# A nanobody against Bacillales thioredoxin, mutation by mutation

The nanobody covers a patch of Bacillales thioredoxin where a short helix runs into a loop bearing a phenylalanine. Alongside lies an arginine-rich strand, with another helix at the margin, so the surface offers an aromatic ring, backbone hydrogen bonds and positive charge. All structures and binding effects described here are computed predictions, not experimental measurements.

Target sequence: MEAVTTLTALQDRIADSDQLLVYVSHPTCSVCHSLKPQVEEMLTEFPDIEAVAIDSDQVPEIAGAYSIFTVPVVLFFLDGRETLRRARFVPIGELTHQLERLQEMRG

Starting nanobody: QLQLVESGGGLVQAGGSLRLSCTASGSADDMGWFRQGPGKEREFVASIEVSDGRTYYVDSVKGRFTISRDNAKNTLYLQMNSLKSEDTAVYYCAALQYLPDGDIVHWGKGTRVTVSS

In silico complex, binder last:
């Protein structure tokens, strides 16, 4: 999963990607450490979804820009618009089903 | 729909204190405060987790601001001490609601805090 290191780089990727998953974390978050590889494994089922990671300690502006209260957060953008948000306790099975439904809506 | 109503804003001299309140119309999961100063982007101020009451603060307010929550009253507080002119902003209460179809952020209308020198 590619890391982005500025808010501008994130916003450019959101604008430039048809489907983008954004993984928000920070280095001292143990839940983030355990969840990230599960998200990466899940993404192998979705070859058309691009994914980036962003560190909320390195890029503190993300909290205000995207309403981040805590970590981890998975954001999903469809054609530049946020369509799904899952925070903290992200059940991978539920996330997978939600992404499958959003794929179906695109047709 | 979850509604959030802030109160407690006003005019205060630098070095002074204010206490903000936010009452939610029902149960919320995580809650927090954001603020937007004149001509600036909205920024995170503080949050408190529903599960264990863990708090997080932006560095500029650490040691001066204290977030707390009364779950029985569905009320969030922000105690602001040692106020500075750069704390001048509209302060927004926000709540995260965990839902099966995706989590939702709810916003209050805001309460204005003005810190004069």
């Amino acid at each position: 999963m590619e890391a982005v290191t500025t808010l501008t780089a994130l916003q450019d990727r959101i604008a430039d990607s048809d489907q983008l998953l954004v993984y928000v974390s920070h280095p001292t978050c143990s839940v983030c450490h355990s969840l990230k590889p599960q998200v990466e494994e899940m993404l192998t089922e979705f070859p058309d979804i691009e994914a980036v990671a962003i560190d909320s300690d390195q890029v503190p502006e993300i909290a205000g820009a995207y309403s981040i209260f805590t970590v981890p957060v998975v954001l999903f953008f469809l054609d530049g618009r946020e369509t799904l948000r899952r925070a903290r306790f992200v059940p991978i099975g539920e996330l997978t089903h939600q992404l499958e439904r959003l794929q179906e809506m695109r047709g | 729909q979850l509604q959030l109503v802030e109160s407690g804003g006003g005019l205060v001299q630098a070095g002074g204190s204010l206490r903000l309140s936010c009452t939610a119309s029902g149960s919320a999961d995580d809650m927090g405060w954001f603020r937007q100063g004149p001509g600036k982007e909205r920024e995170f101020v503080a949050s408190i987790e529903v599960s264990d009451g863990r708090t997080y603060y932006v560095d500029s307010v650490k040691g001066r601001f204290t977030i707390s929550r009364d779950n029985a009253k569905n009320t969030l507080y922000l105690q602001m001490n040692s106020l500075k002119s750069e704390d001048t902003a509209v302060y927004y209460c926000a709540a995260l609601q965990y839902l099966p179809d995706g989590d939702i952020v709810h916003w209050g209308k805001g309460t204005r805090v003005t810190v004069s020198s």

Numbering is sequential along each chain and follows no antibody scheme. Each mutant is built on the best design so far, the template, and compared with it.

## Ser47Ile and Val105Leu

Binder Ser47, just before CDR2, lies against target Phe69 and hydrogen-bonds to its backbone. Val105, in CDR3, rests on target Ser67, Phe69 and Arg85. Ser47Ile with Val105Leu is predicted to leave the nanobody binding far less tightly, so the template stays.

No reliable bound arrangement emerges. Crowding around Phe69 and loss of the serine hydroxyl are plausible causes, but this pair cannot apportion the blame.

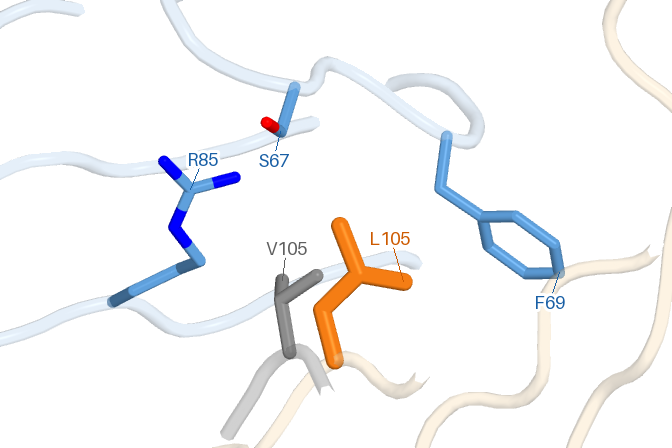
Val105Leu beside target Ser67, Phe69 and Arg85, with the old side chain gray, the new one orange and target residues blue. In every panel, a dashed line is a polar contact in that particular model; the text goes by what most predictions agree on, which may be fewer bonds.

## Asp52Gly

Asp52, in CDR2, has no lasting contact with thioredoxin. In the model, the Asp52Gly mutant engages the target more strongly than the template does, and replaces it.

Glycine makes no lasting contact either, so contacts do not explain the gain. It may let the loop turn more comfortably.

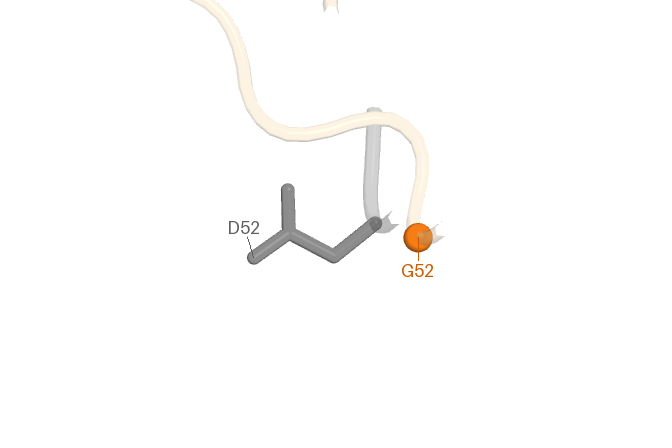
Asp52Gly, with no target residue near enough to draw.

## Ala95Val

Ala95, at the base of CDR3, only grazes target Phe69. Ala95Val comes out as probably indistinguishable from the template in predicted binding, and is not kept.

Valine grazes the same residue, which suggests that its extra methyl groups add little useful surface.

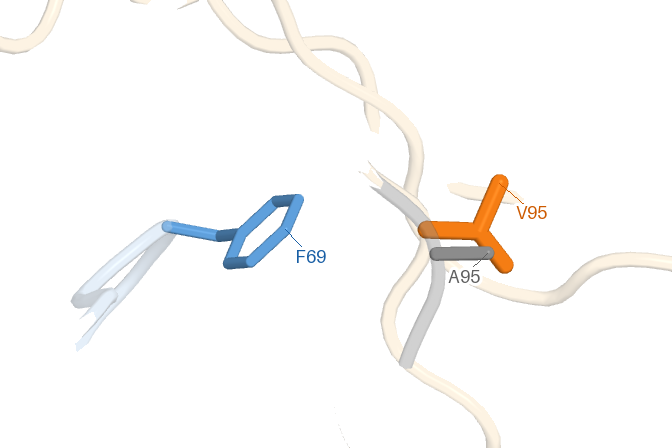
Ala95Val with target Phe69.

## Asp101Gln

Binder Asp101 forms a salt bridge with target Arg101 in the starting design, but in the current template it merely brushes target Leu84 and Gln98. Following Asp101Gln, computed affinity is roughly maintained, and the template stands.

Glutamine brushes the same pair, so the negative charge appears dispensable here.

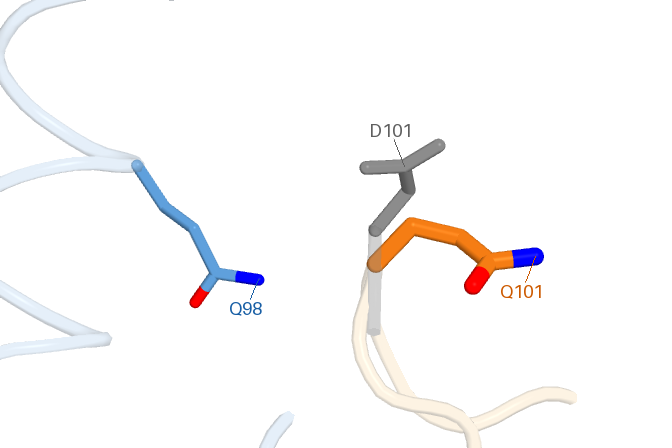
Asp101Gln with target Gln98.

## Gly32Ala and Leu96Asp

Binder Gly32 just reaches target Phe69, while Leu96 in CDR3 sits against it. By the model's reckoning, the mutant with Gly32Ala and Leu96Asp is a weaker binder than the template, and it is dropped.

Both new side chains contact Phe69, and binder Phe34 picks up target Ala63. More contact need not be better contact: a carboxylate gives up water to lie against an aromatic ring and gets little back. That may be the cost, although the alanine could also contribute.

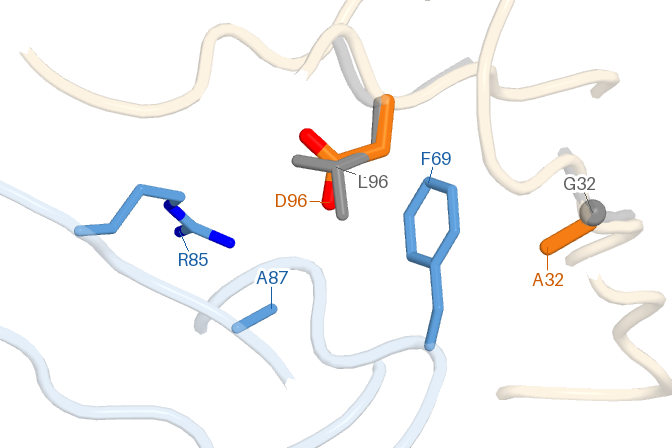
Leu96Asp and Gly32Ala with target Phe69, Arg85 and Ala87.

## Arg54Lys and Val105Ile

Arg54 in CDR2 has no consistent partner, whereas binder Val105 meets target Ser67, Phe69 and Arg85. Incorporating Arg54Lys and Val105Ile is expected to reduce affinity, so neither is retained.

Lysine also finds no partner, and isoleucine keeps the valine's neighbors. The contacts leave the loss unexplained, though a snug site at 105 might resist even one more carbon.

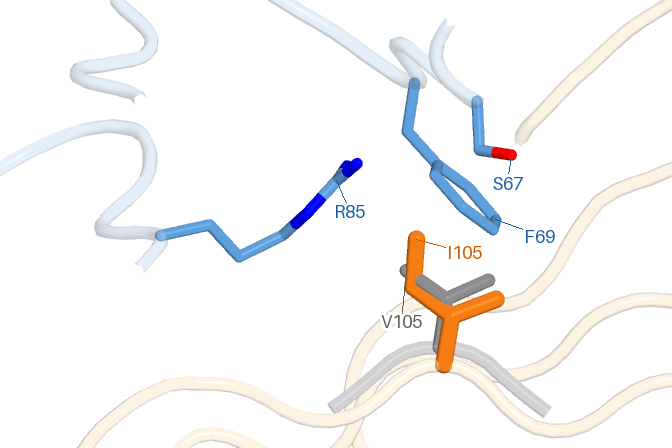
Val105Ile with target Ser67, Phe69 and Arg85.

## Ser47Leu

Binder Ser47, which touches target Phe69 and bonds to its backbone, now changes alone. Ser47Leu leaves the modelled nanobody binding far less tightly, and serine stays.

The model cannot place this mutant with confidence. Leucine is bulkier and lacks a hydroxyl, like the earlier isoleucine, so the position seems to need a small polar side chain.

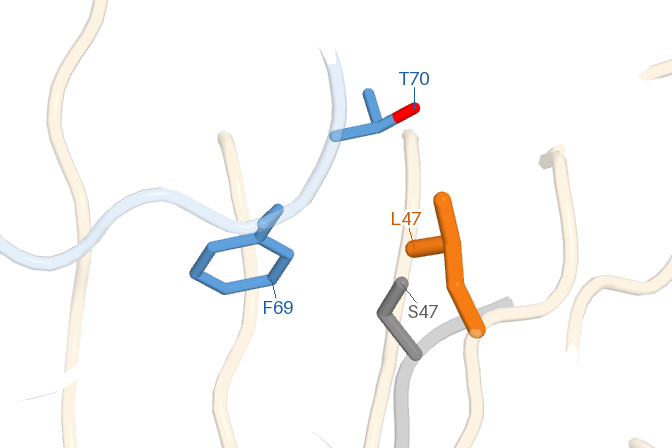
Ser47Leu with target Phe69 and Thr70.

## Tyr56Phe and Pro100Asp

Tyr56, just past CDR2, leans on target Thr70, and the backbone of Pro100 in CDR3 hydrogen-bonds to target Gln98. With Tyr56Phe and Pro100Asp, the mutant is predicted to engage about as strongly as the template, which remains in place.

Binder Phe56 only skims target Phe69 and Thr70, and binder Arg42 loses a hydrogen bond to the backbone of target Gly64. The bond to Gln98 survives, presumably because it does not require the proline ring.

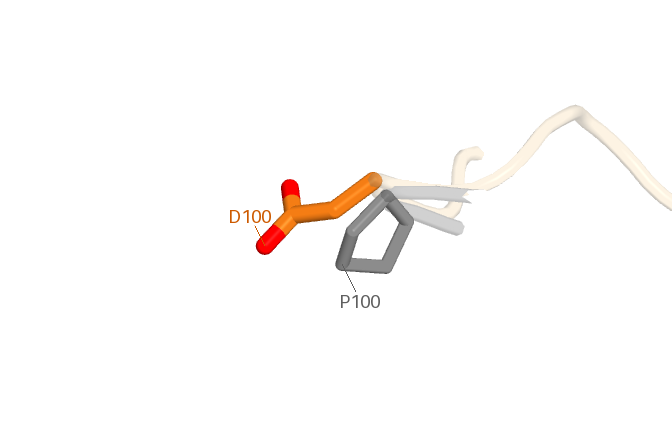
Pro100Asp, with no target residue within drawing distance.

## Val105Lys

Binder Val105 presents a compact hydrocarbon group to target Ser67, Phe69 and Arg85. The model flags Val105Lys as probably far looser than the template, and it is discarded.

There is no dependable complex to inspect. A long, positive side chain would plausibly be both cramped by Phe69 and repelled by Arg85.

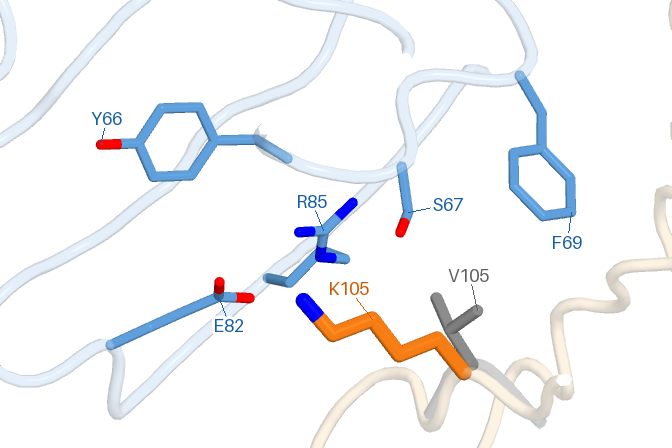
Val105Lys with target Tyr66, Ser67, Phe69, Glu82 and Arg85.

## Asp30Arg and Ile104Val

Asp30, in CDR1, lightly touches target Phe69, Thr70 and Arg88, while Ile104 in CDR3 has no steady partner. Following Asp30Arg and Ile104Val, predicted affinity increases, and both join Gly52 in the template.

Arg30 settles onto Phe69 and Thr70, and Val104 stays unengaged. Binder Leu96 and Tyr98 gain contact with target Ala87 and Arg88, respectively. Meanwhile binder Glu49 loses its packing and salt bridge with Arg88, and binder Arg42 its bond to target Gly64. The longer reach at 30 is the likelier explanation, but the two mutations are not separated.

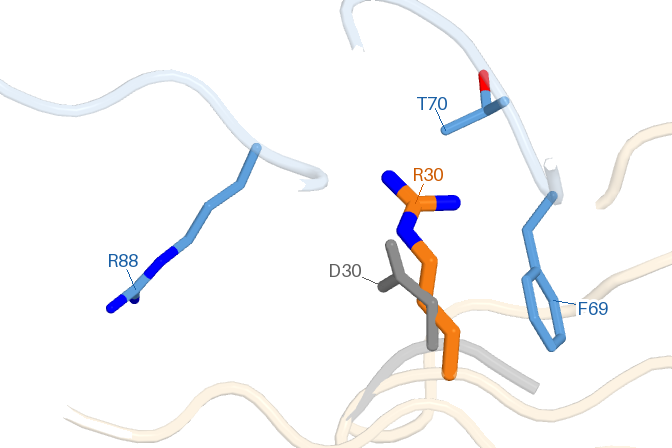
Asp30Arg with target Phe69, Thr70 and Arg88.

## Asp29Asn

Binder Asp29, beside the new arginine, makes no persistent target contact. By the model's reckoning, the Asp29Asn mutant is a far weaker binder than the template, and it is set aside.

Asparagine is equally unengaged, yet binder Leu96 leaves target Ala87 and binder Asp103 loses its salt bridge to target Arg86. The effect looks indirect; perhaps Asp29 helps position a loop carrying Arg30.

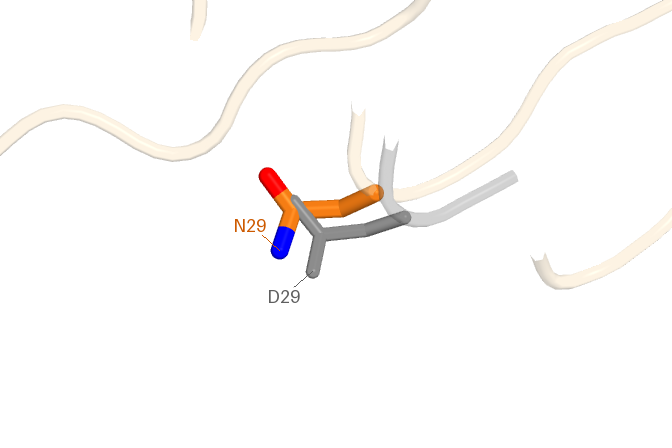
Asp29Asn, with no target residue close enough to show.

## Ala94Leu

Ala94, at the entrance to CDR3, puts its methyl group against target Phe69. Incorporating Ala94Leu is predicted to reduce affinity sharply, so alanine remains.

No convincing binding geometry results. Leucine probably fills space that the target's ring needs.

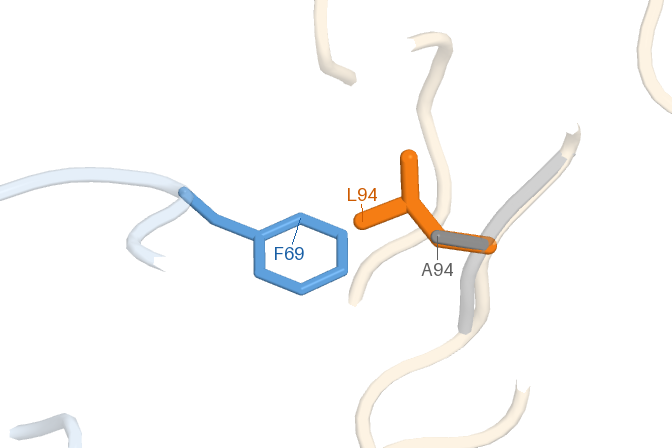
Ala94Leu laid onto the template's pose, with target Phe69.

## Asp29Asn and Arg30Phe

Binder Asp29 still lacks a steady partner, while its neighbor Arg30 covers target Phe69 and Thr70. Together, Asp29Asn and Arg30Phe are predicted to leave the nanobody binding more tightly, and this mutant becomes the template.

Phe30 spans target Phe69, Thr70 and Arg88, while Asn29 remains unengaged. Binder Arg42 gains hydrogen bonds to target Ser67 and the Gly64 backbone. Against that, binder Arg54 approaches the like-charged Arg88, and binder Phe44, Leu96 and Tyr98 lose packing with target Phe69, Ala87 and Arg88, respectively.

Since Asp29Asn alone is unfavorable, the gain points to phenylalanine, whose flat ring suits both aromatic and arginine neighbors. With Arg30 gone, the charge at 29 may no longer be needed.

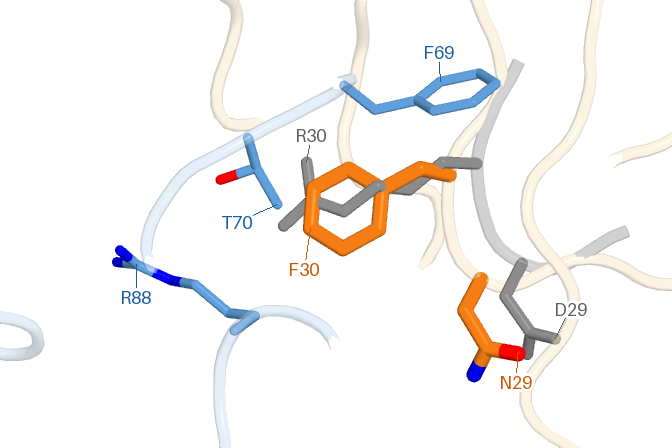
Arg30Phe and Asp29Asn with target Phe69, Thr70 and Arg88.

## Phe30Asp and Leu96Gly

Binder Phe30 and Leu96 both press on target Phe69, with Phe30 also reaching target Thr70 and Arg88. The mutant with Phe30Asp and Leu96Gly is modelled as engaging far less strongly than the template, and is not kept.

Asp30 still contacts Phe69 and Thr70, hydrogen-bonds to the latter and, like binder Glu49, forms a salt bridge with Arg88. However, Gly96 scarcely reaches Phe69, binder Tyr56 lets go of Thr70, and binder Arg42 loses target Ser67. The new ion pairs apparently cannot make up for these losses and the reduced nonpolar cover.

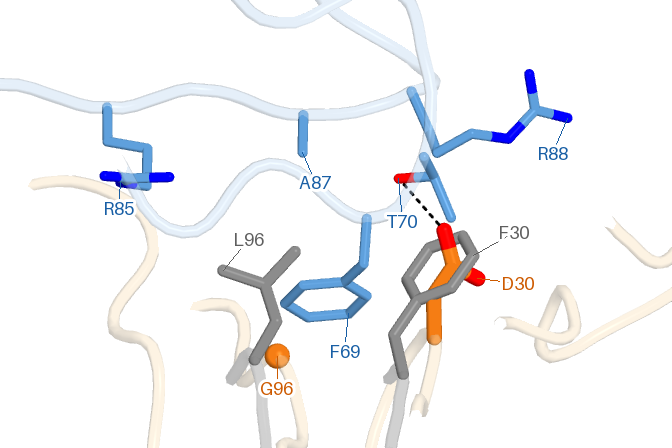
Phe30Asp and Leu96Gly with target Phe69, Thr70, Arg85, Ala87 and Arg88.

## Phe30Asp and Val105Ile

Binder Phe30 lies across target Phe69, Thr70 and Arg88, and binder Val105 against target Ser67, Phe69 and Arg85. The model flags Phe30Asp with Val105Ile as probably far looser than the template, which is unchanged.

Asp30 offers just a hydrogen bond to Thr70, and Ile105 loses Ser67. Binder Glu49 pairs with Arg88 and binder Arg54 no longer sits near that charge, but binder Arg42 and Tyr56 lose their bonds to target Gly64 and Thr70. Removal of the ring, shared with the previous mutant, is a likely cause, although Val105Ile also appears in an earlier unfavorable pair.

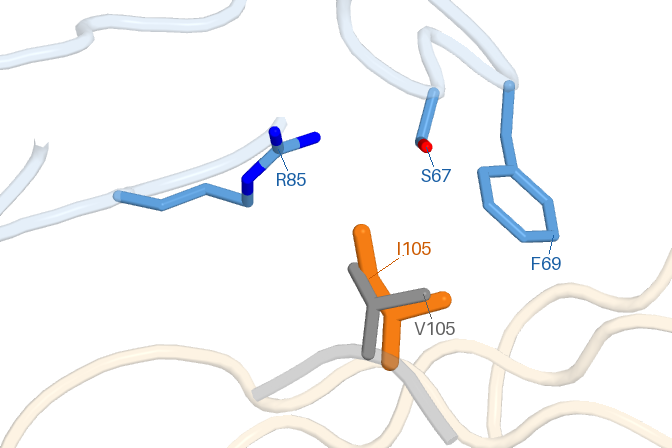
Val105Ile with target Ser67, Phe69 and Arg85.

## Ala95Leu and Tyr98Ser

Binder Ala95 makes glancing contact with target Phe69, and Tyr98, further along CDR3, hydrogen-bonds to the backbone of target Ala87. Following Ala95Leu and Tyr98Ser, computed affinity falls steeply, and neither is adopted.

The model finds no trustworthy placement for this mutant. Serine may be too short to reach Ala87, or leucine may overfill a position that tolerates valine; the pair does not distinguish these possibilities.

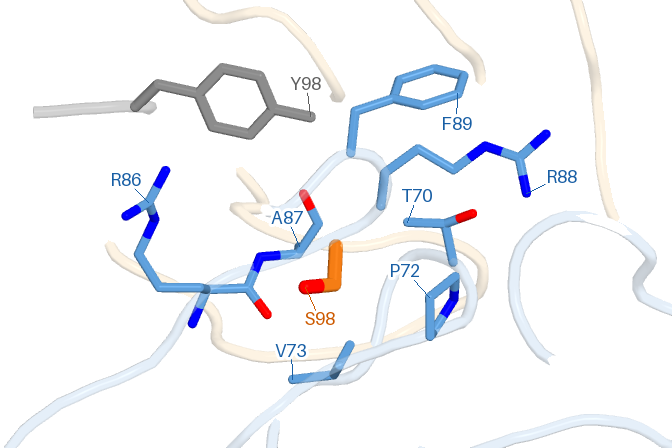
Tyr98Ser laid onto the template's pose, with target Thr70, Pro72, Val73, Arg86, Ala87, Arg88 and Phe89.

## The resulting design and what this surface favors

The best design carries Asp29Asn, Asp30Phe, Asp52Gly and Ile104Val, and is predicted to bind far better than the starting nanobody.

Final sequence: QLQLVESGGGLVQAGGSLRLSCTASGSANFMGWFRQGPGKEREFVASIEVSGGRTYYVDSVKGRFTISRDNAKNTLYLQMNSLKSEDTAVYYCAALQYLPDGDVVHWGKGTRVTVSS

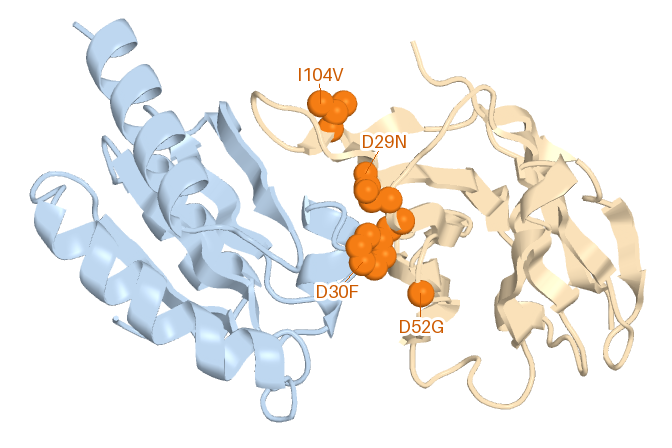
The whole final complex, with thioredoxin pale blue, the nanobody pale orange and side chains that differ from the start as orange spheres.

The predictions favor a close, mostly nonpolar enclosure for target Phe69. On the binder, that means aromatic rings at 30 and 34, leucine at 96, a compact valine at 105, a small alanine at 94, and a serine at 47 that can bond to the target backbone.

Polar contacts surround this core. Binder Asp103 pairs backbone to backbone with target Arg85, forms a salt bridge with Arg86 and bonds to the Ala87 backbone. Binder Arg42 and Tyr98 add bonds to the target's helix end and strand, though their individual worth, like that of Asp103 and Phe34, is untested.

The predictions argue against extra bulk at binder positions 47, 94 and 105, and against positive charge at 105. They also disfavor the paired mutations that put aspartate or glycine at 96, or aspartate at 30. On this surface, nonpolar cover of target Phe69 appears worth keeping even when giving it up would gain a salt bridge to Arg88.